Nanobody substitutions against a glycine cleavage H protein

The target is the lipoyl-binding domain of the probable glycine cleavage system H protein from Korarchaeum cryptofilum.

Target sequence: RAIIGITSYAIEQLGDITFLEVKPKGTLIKKGEVLGVVESSKTTEKIYAPVSGEIVEINRDCGVVEEGSSEVPIGLEKIVEDPYEEGWIVVLE

Starting nanobody, numbered sequentially along the chain: QVQLQESGGGLVQPGGSLRLSCAASGFTVYDALMSWVRQAPGEGREWVSRIFRGSDSTYYADSVKGRFTIARDNVKNTLYLLMDSLKSDDTAVYYCARLAWDSETGEPEYYWGQGTQVTVSS

In silico complex, binder last:
């Protein structure tokens, strides 16, 4: 079980996060594969899986949305404000 | 084959208005995450607006909020950027962009048009 987030260094480089999309809950991901994309007003970056596993949880309270979803991302500021506690992105098992 | 073609740019005075168009083929604009991105000479790209898949929900950068409106026409399969109260700082090449996940690679990819020049000059 691994809780995945974005480091505070990466957040400093991105600035304000405007969109964050991950592969759907239930997706099997191998270490090193792309599990999502994060966007700011200045850039877009891929999110790579640090370990293999299944995506079992997605942090919707922080505005993380699934690939292809029509959900509106609300709460993304929490990722910038608290990247190590509240601001997690996905859980892999 | 995915294609995006921007048009509607031009020379305009400060305080003026323009409507940019992005004609899309090979996919349905309503089902896509669509963005307007601009790049001024010697500067990085700026994502100025987005419209989200299957909804009327939008995002605007602070630099354009209240002045720019993103819209789409699902019958014409066309994305628009309505620009009001234009300033010299809005001078840039404006690109229509689509984010899609490649089914073979599993990677997110951007598809870009060739851009349309907007010049705001007195």
């Amino acid at each position: 079980r691994a809780i995945i987030g974005i480091t505070s260094y990466a957040i400093e480089q991105l600035g304000d996060i405007t969109f964050l999309e991950v592969k759907p809950k239930g997706t099997l991901i191998k270490k090193g594969e792309v599990l999502g994309v994060v966007e700011s007003s200045k850039t877009t970056e891929k999110i790579y899986a640090p370990v293999s596993g299944e995506i079992v949880e997605i942090n919707r309270d922080c505005g993380v949305v699934e690939e292809g979803s029509s959900e509106v991302p609300i709460g993304l500021e929490k990722i910038v404000e608290d990247p190590y506690e509240e601001g997690w992105i996905v859980v892999l098992e | 084959q995915v294609q995006l073609q921007e048009s509607g740019g031009g020379l305009v005075q400060p305080g003026g208005s323009l409507r940019l168009s992005c004609a899309a083929s090979g996919f349905t604009v309503y089902d896509a995450l669509m963005s307007w991105v601009r790049q001024a000479p010697g500067e990085g790209r700026e994502w100025v607006s987005r419209i989200f898949r299957g909804s009327d929900s939008t995002y605007y950068a602070d630099s354009v909020k209240g002045r720019f409106t993103i819209a789409r026409d699902n019958v014409k399969n066309t994305l628009y950027l309505l620009m009001d109260s234009l300033k010299s700082d809005d001078t840039a090449v404006y690109y229509c962009a689509r984010l899609a996940w490649d089914s073979e690679t599993g990677e997110p990819e951007y598809y870009w048009g060739q851009g349309t020049q907007v010049t705001v000059s007195s």

Every structure and binding outcome described here is a computational prediction, not a measurement.

What consequence does R53->H, in the binder's CDR2, have for binding? Predicted binding becomes weaker. R53 forms a salt bridge with target E21 and rests against target G68, whereas the histidine variant cannot be placed reliably on the target. Histidine is shorter and mostly uncharged, so it may be a poor replacement beside an acidic residue. The starting sequence remains the working design.

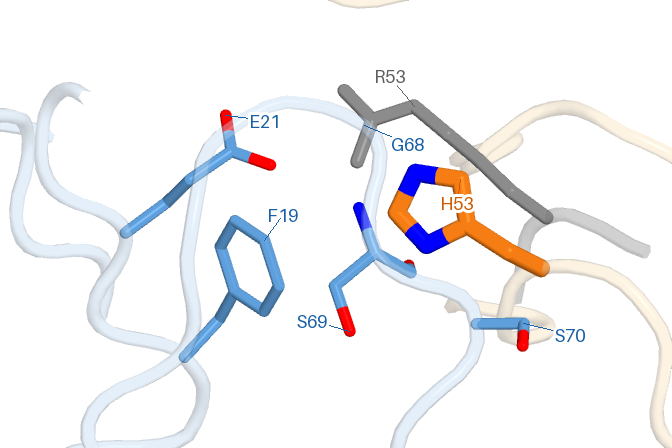
R53->H near target E21, G68 and S69, with the old side chain in gray, the new one in orange and target residues in blue. Only one of the repeated predictions is pictured each time, with dashes for its possible hydrogen bonds; a bond that most other predictions lack is treated as absent in the text.

With R53->E instead, is the binder predicted to hold the target more firmly? No, far less firmly, and no dependable binding arrangement emerges. The substitution puts a negative charge where arginine pairs with target E21, so repulsion is a likely reason for the large loss. R53 stays.

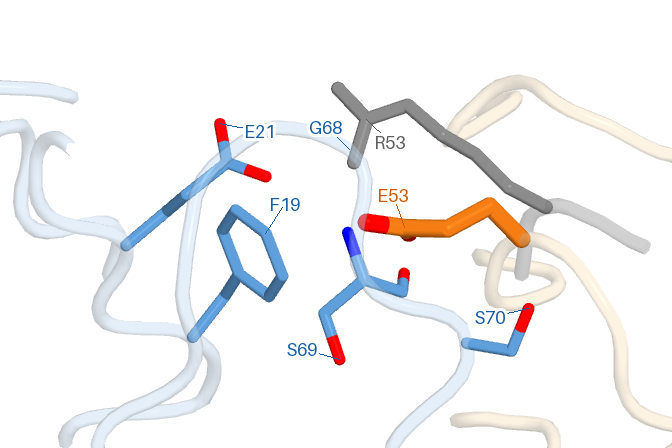
R53->E, shown with target F19, E21 and G68 to S70.

Does L33->P, in CDR1, make this a better or a worse binder? Neither; predicted binding stays comparable. Leucine lies against the ring of target F19, and proline does too. The smaller nonpolar side chain seems to serve equally well, but it offers no gain, and the working design keeps L33.

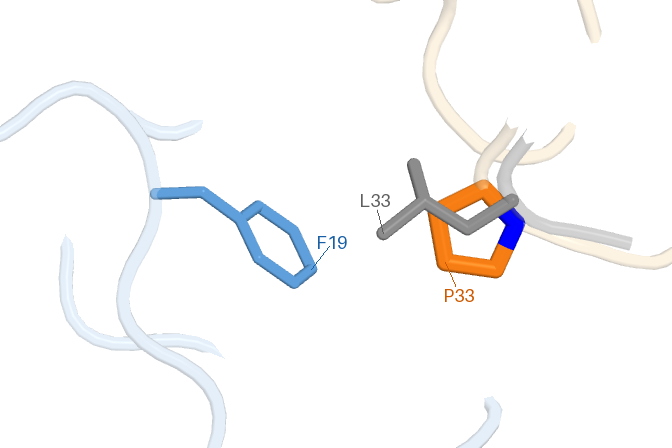
L33->P beside target F19.

Is the predicted effect of Y110->F, in CDR3, on affinity positive, negative or null? About null. Y110 hydrogen-bonds to target E39 and touches both it and target T44. Phenylalanine, lacking the hydroxyl, keeps only the T44 contact, while binder W101 picks up target V37. The hydrogen bond therefore appears dispensable. The substitution is not carried forward.

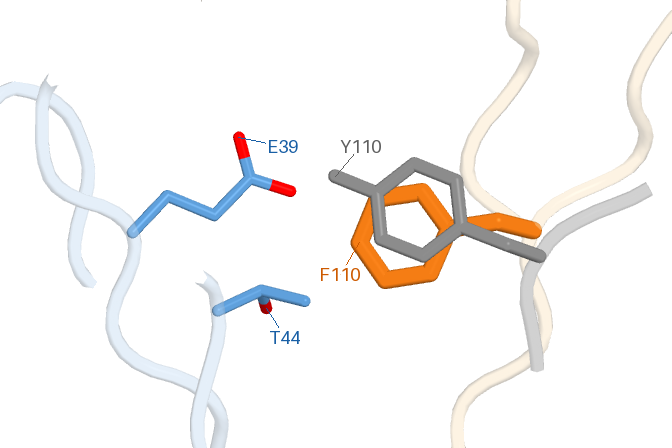
Y110->F with target E39 and T44.

What is the expected binding outcome of R53->S in CDR2? Diminished binding. The modelled complex becomes too uncertain to assign contacts to serine. A small neutral side chain presumably cannot reproduce arginine's reach to target G68 or its attraction to target E21, and the working design is unchanged.

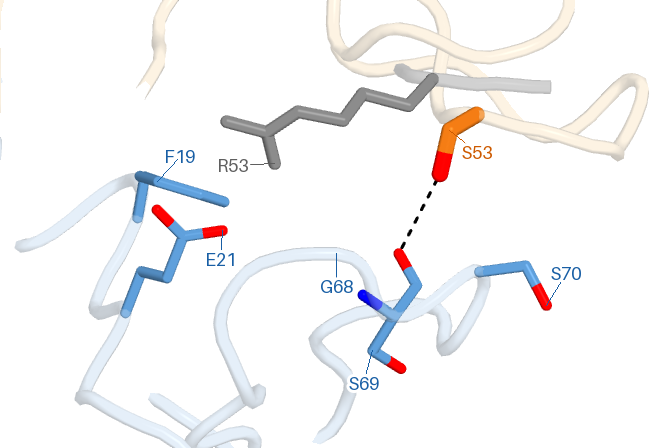
R53->S near target E21, G68 and S69.

How does R53->T change the binder's hold on the target? It is predicted to weaken, again without a trustworthy placement. Threonine has a methyl group more than serine but is still short and neutral. Together with histidine, glutamate and serine, it suggests that length, positive charge or both matter near target E21 and G68. Arginine is retained.

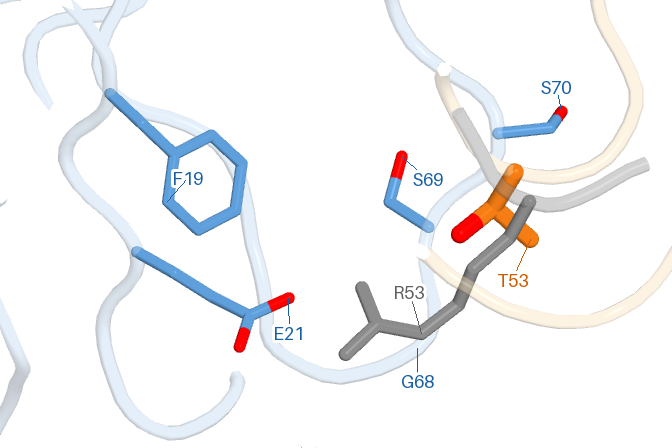
R53->T alongside target F19, E21 and G68 to S70.

If CDR3 carries E107->W, does the modelled binder grip more firmly? No, less firmly. E107 leans on target V34 and forms a salt bridge with target K46. The tryptophan variant has no well-defined binding position, so the cause is uncertain, but it gives up the charge pairing and adds a bulky ring that may not fit. E107 stays.

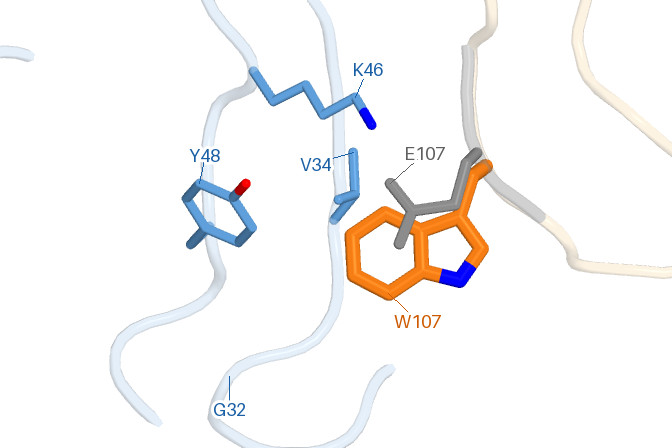
E107->W with target V34, K46 and Y48.

Is the binder better or worse with Y59->N in CDR2? Neither; it is predicted to be comparable. Tyrosine sits against target T18, which the shorter asparagine only grazes. Binder W47 gains contact with T18 and loses target K42, T43 and T44, while binder R50 and R53 gain hydrogen bonds to the backbones of target T18 and S69, respectively. These shifts may offset one another. The working design keeps Y59.

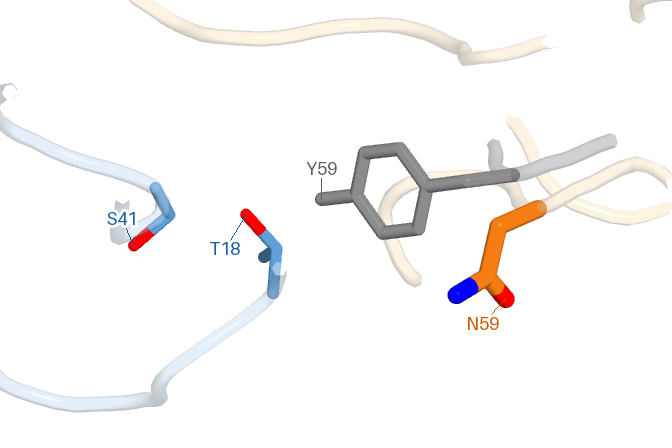
Y59->N near target T18 and S41.

Does L33->N, in CDR1, have a positive, negative or null effect on computed affinity? Positive. Asparagine lies against target F19 just as leucine does, and elsewhere binder R53 gains contact with target S69 and binder W101 with target V37. Leucine, proline and asparagine all touch F19, so that contact does not explain the gain. A compact polar residue may let the neighboring loops settle better. N33 enters the working design.

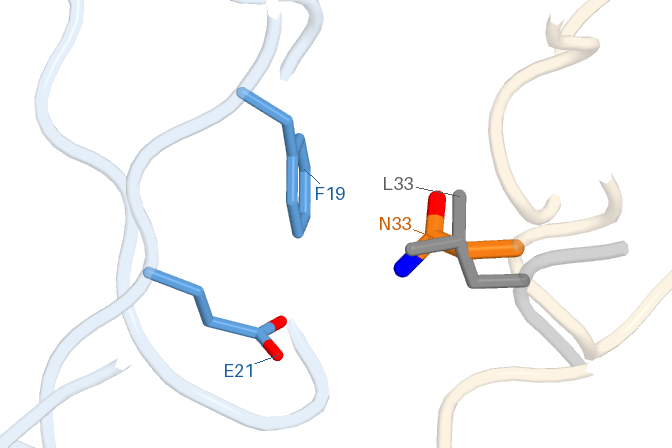
L33->N beside target F19 and E21.

What can be expected of W101->K in CDR3? Greatly diminished binding. W101 hydrogen-bonds to target E21 and spreads across target E21, K23, V34, G36, V37 and E67. With lysine, the prediction settles on no reliable complex. Although lysine could in principle pair with a glutamate, its thin, flexible chain probably cannot replace a broad ring that both covers the surface and donates a hydrogen bond. W101 is kept.

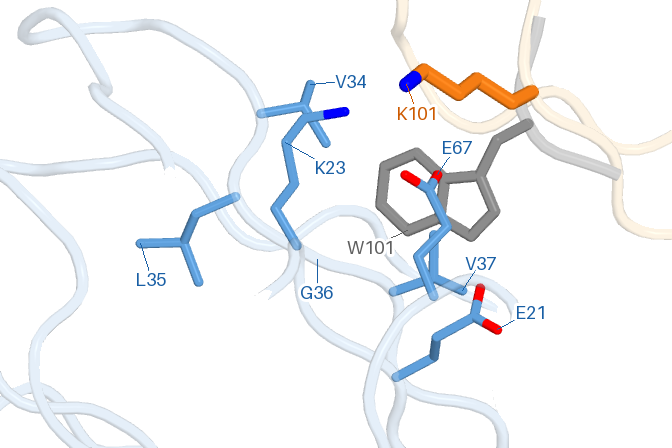
W101->K among target E21, K23, V34, G36, V37 and E67.

What does S57->Y, in CDR2, do to binding? Predicted binding becomes weaker. Serine touches target V72, and tyrosine extends that contact along the loop to target P73 and I74. The contacts alone do not explain the loss, though accommodating a large ring here may carry a cost. Touching more of the target does not guarantee a better design, and S57 stays.

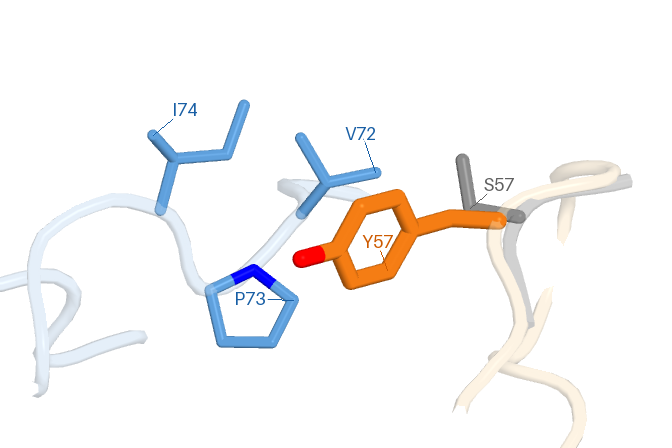
S57->Y with target V72, P73 and I74.

Given F52->Y in CDR2, is the binder expected to hold on more firmly? Yes, more firmly. The ring still rests against target F19 and P73, and the residue now also hydrogen-bonds to the backbone of target T18. Elsewhere, binder Y110 gains a hydrogen bond to target T44, and binder W101 trades target V34 and V37 for V22. The likeliest benefit is that the added hydroxyl supplies a polar anchor while preserving the aromatic packing. Y52 joins N33 in the working design.

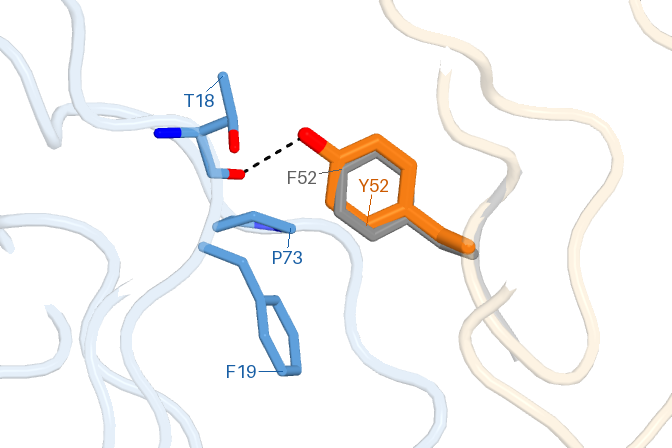
F52->Y near target T18, F19 and P73.

Does L99->Q, in CDR3, yield a better or a worse binder? A worse one, by prediction. Leucine fits against the hydrophobic side chains of target F19 and V37, whereas glutamine only brushes them and target E21. Among other shifts, binder R53 gains a salt bridge to E21 and a hydrogen bond to the backbone of target S69, but these apparently do not make up for the lost nonpolar packing. L99 is retained.

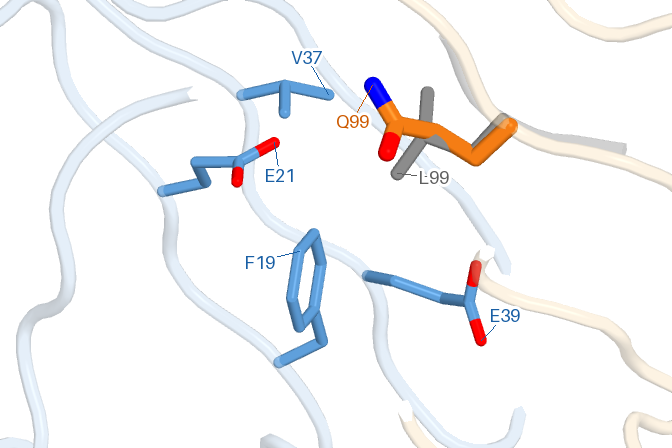
L99->Q with target F19, E21, V37 and E39.

Is the effect of L99->K on modelled affinity positive, negative or null? Strongly negative. Lysine keeps contact with target V37 and forms a salt bridge with target E21, but loses target F19. Binder S35 and W47 also lose contacts with target E39, although binder W101 and P108 gain some packing. Taken with glutamine, this suggests that the site suits a hydrophobic side chain, and that a salt bridge does not repay the cost of placing a charge there. Leucine stays.

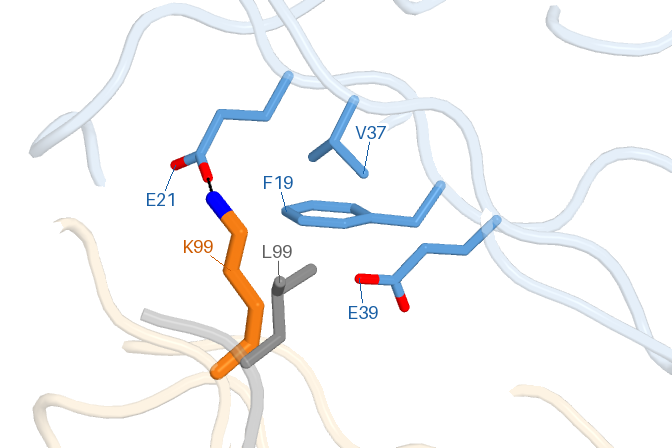
L99->K amid target F19, E21, V37 and E39.

What outcome is expected from Y110->R in CDR3? Diminished binding. In the working design, Y110 hydrogen-bonds to target E39 and T44. Arginine still touches T44 and bonds to its backbone, but makes no salt bridge with E39. Neighbors shift too, with binder L99 gaining contact with T44 as binder W47 loses it. A long, charged side chain without an acidic partner may be a burden here, and the substitution is dropped.

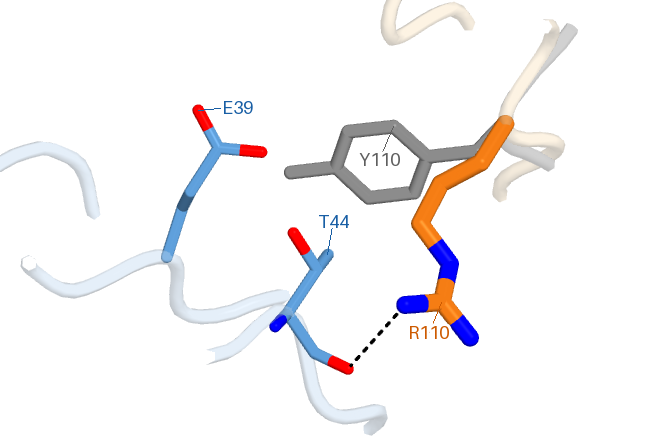
Y110->R beside target E39 and T44.

What consequence does Y110->T have for binding? Predicted binding becomes stronger. Threonine gives up tyrosine's hydrogen bonds and scarcely reaches target T44. Binder L99 gains contact with target E39 and binder P108 with target K46, while binder W47, R53 and W101 each lose some packing. Since phenylalanine changes little in the starting design and arginine does harm, a plausible reading is that less bulk here lets the rest of CDR3 sit better. T110 is carried forward.

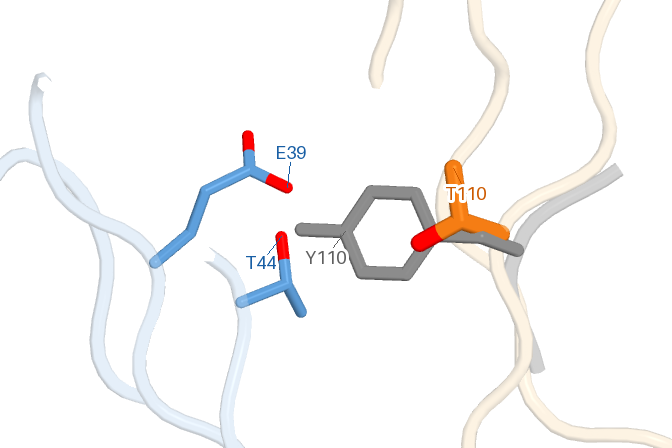
Y110->T near target E39 and T44.

With R50->E in CDR2, is the predicted hold on the target any firmer? No, it is far weaker. R50 lies against target F19 and forms a salt bridge with target E39, and the glutamate variant cannot be positioned with any certainty. Reversing the charge probably turns attraction to E39 into repulsion. The working design keeps R50.

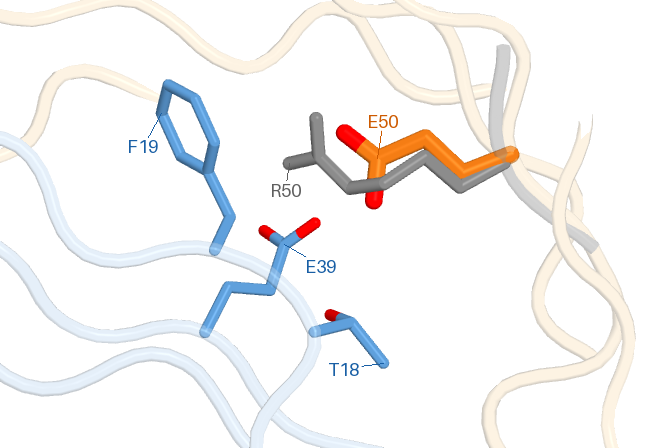
R50->E, with the variant laid onto the earlier design's pose, near target T18, F19 and E39.

The best design overall combines L33->N, F52->Y and Y110->T. It is predicted to bind far better than the starting nanobody, and its interface is modelled with confidence.

Final sequence: QVQLQESGGGLVQPGGSLRLSCAASGFTVYDANMSWVRQAPGEGREWVSRIYRGSDSTYYADSVKGRFTIARDNVKNTLYLLMDSLKSDDTAVYYCARLAWDSETGEPETYWGQGTQVTVSS

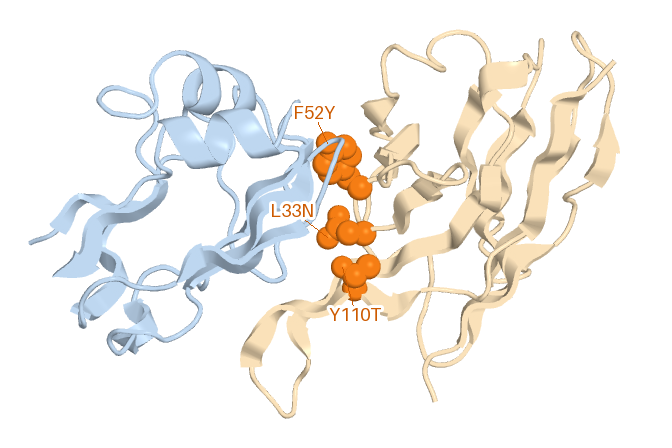
The whole final complex, with the target in pale blue, the binder in pale orange and the side chains that differ from the start as orange spheres.

Against this target, the predictions favor a binder that covers the nonpolar strand surface around target F19 and V37 and complements the charges beside it. That means a hydrophobic leucine at binder position 99, a broad tryptophan at 101 that also bonds to target E21, and a tyrosine at 52 that packs while bonding to the backbone of target T18. Asparagine is the best residue tried at binder position 33, for reasons the contacts leave unclear.

The favored charges are binder R50 opposite target E39, and binder E107 opposite target K46. Arginine is also preferred at binder position 53, although in the final model it only touches target G68, so its salt bridge to target E21 may not be the whole explanation. Binder S35, W47, G106 and P108 add hydrogen bonds or packing, but no trial tests them.

The predictions favor small side chains at binder positions 57 and 110, and tolerate asparagine in place of tyrosine at 59. They argue against reversing the charge at 50 or 53, shortening 53, putting polar or charged residues at 99, exchanging the ring at 101 for lysine, and adding large aromatic rings at 57 or 107.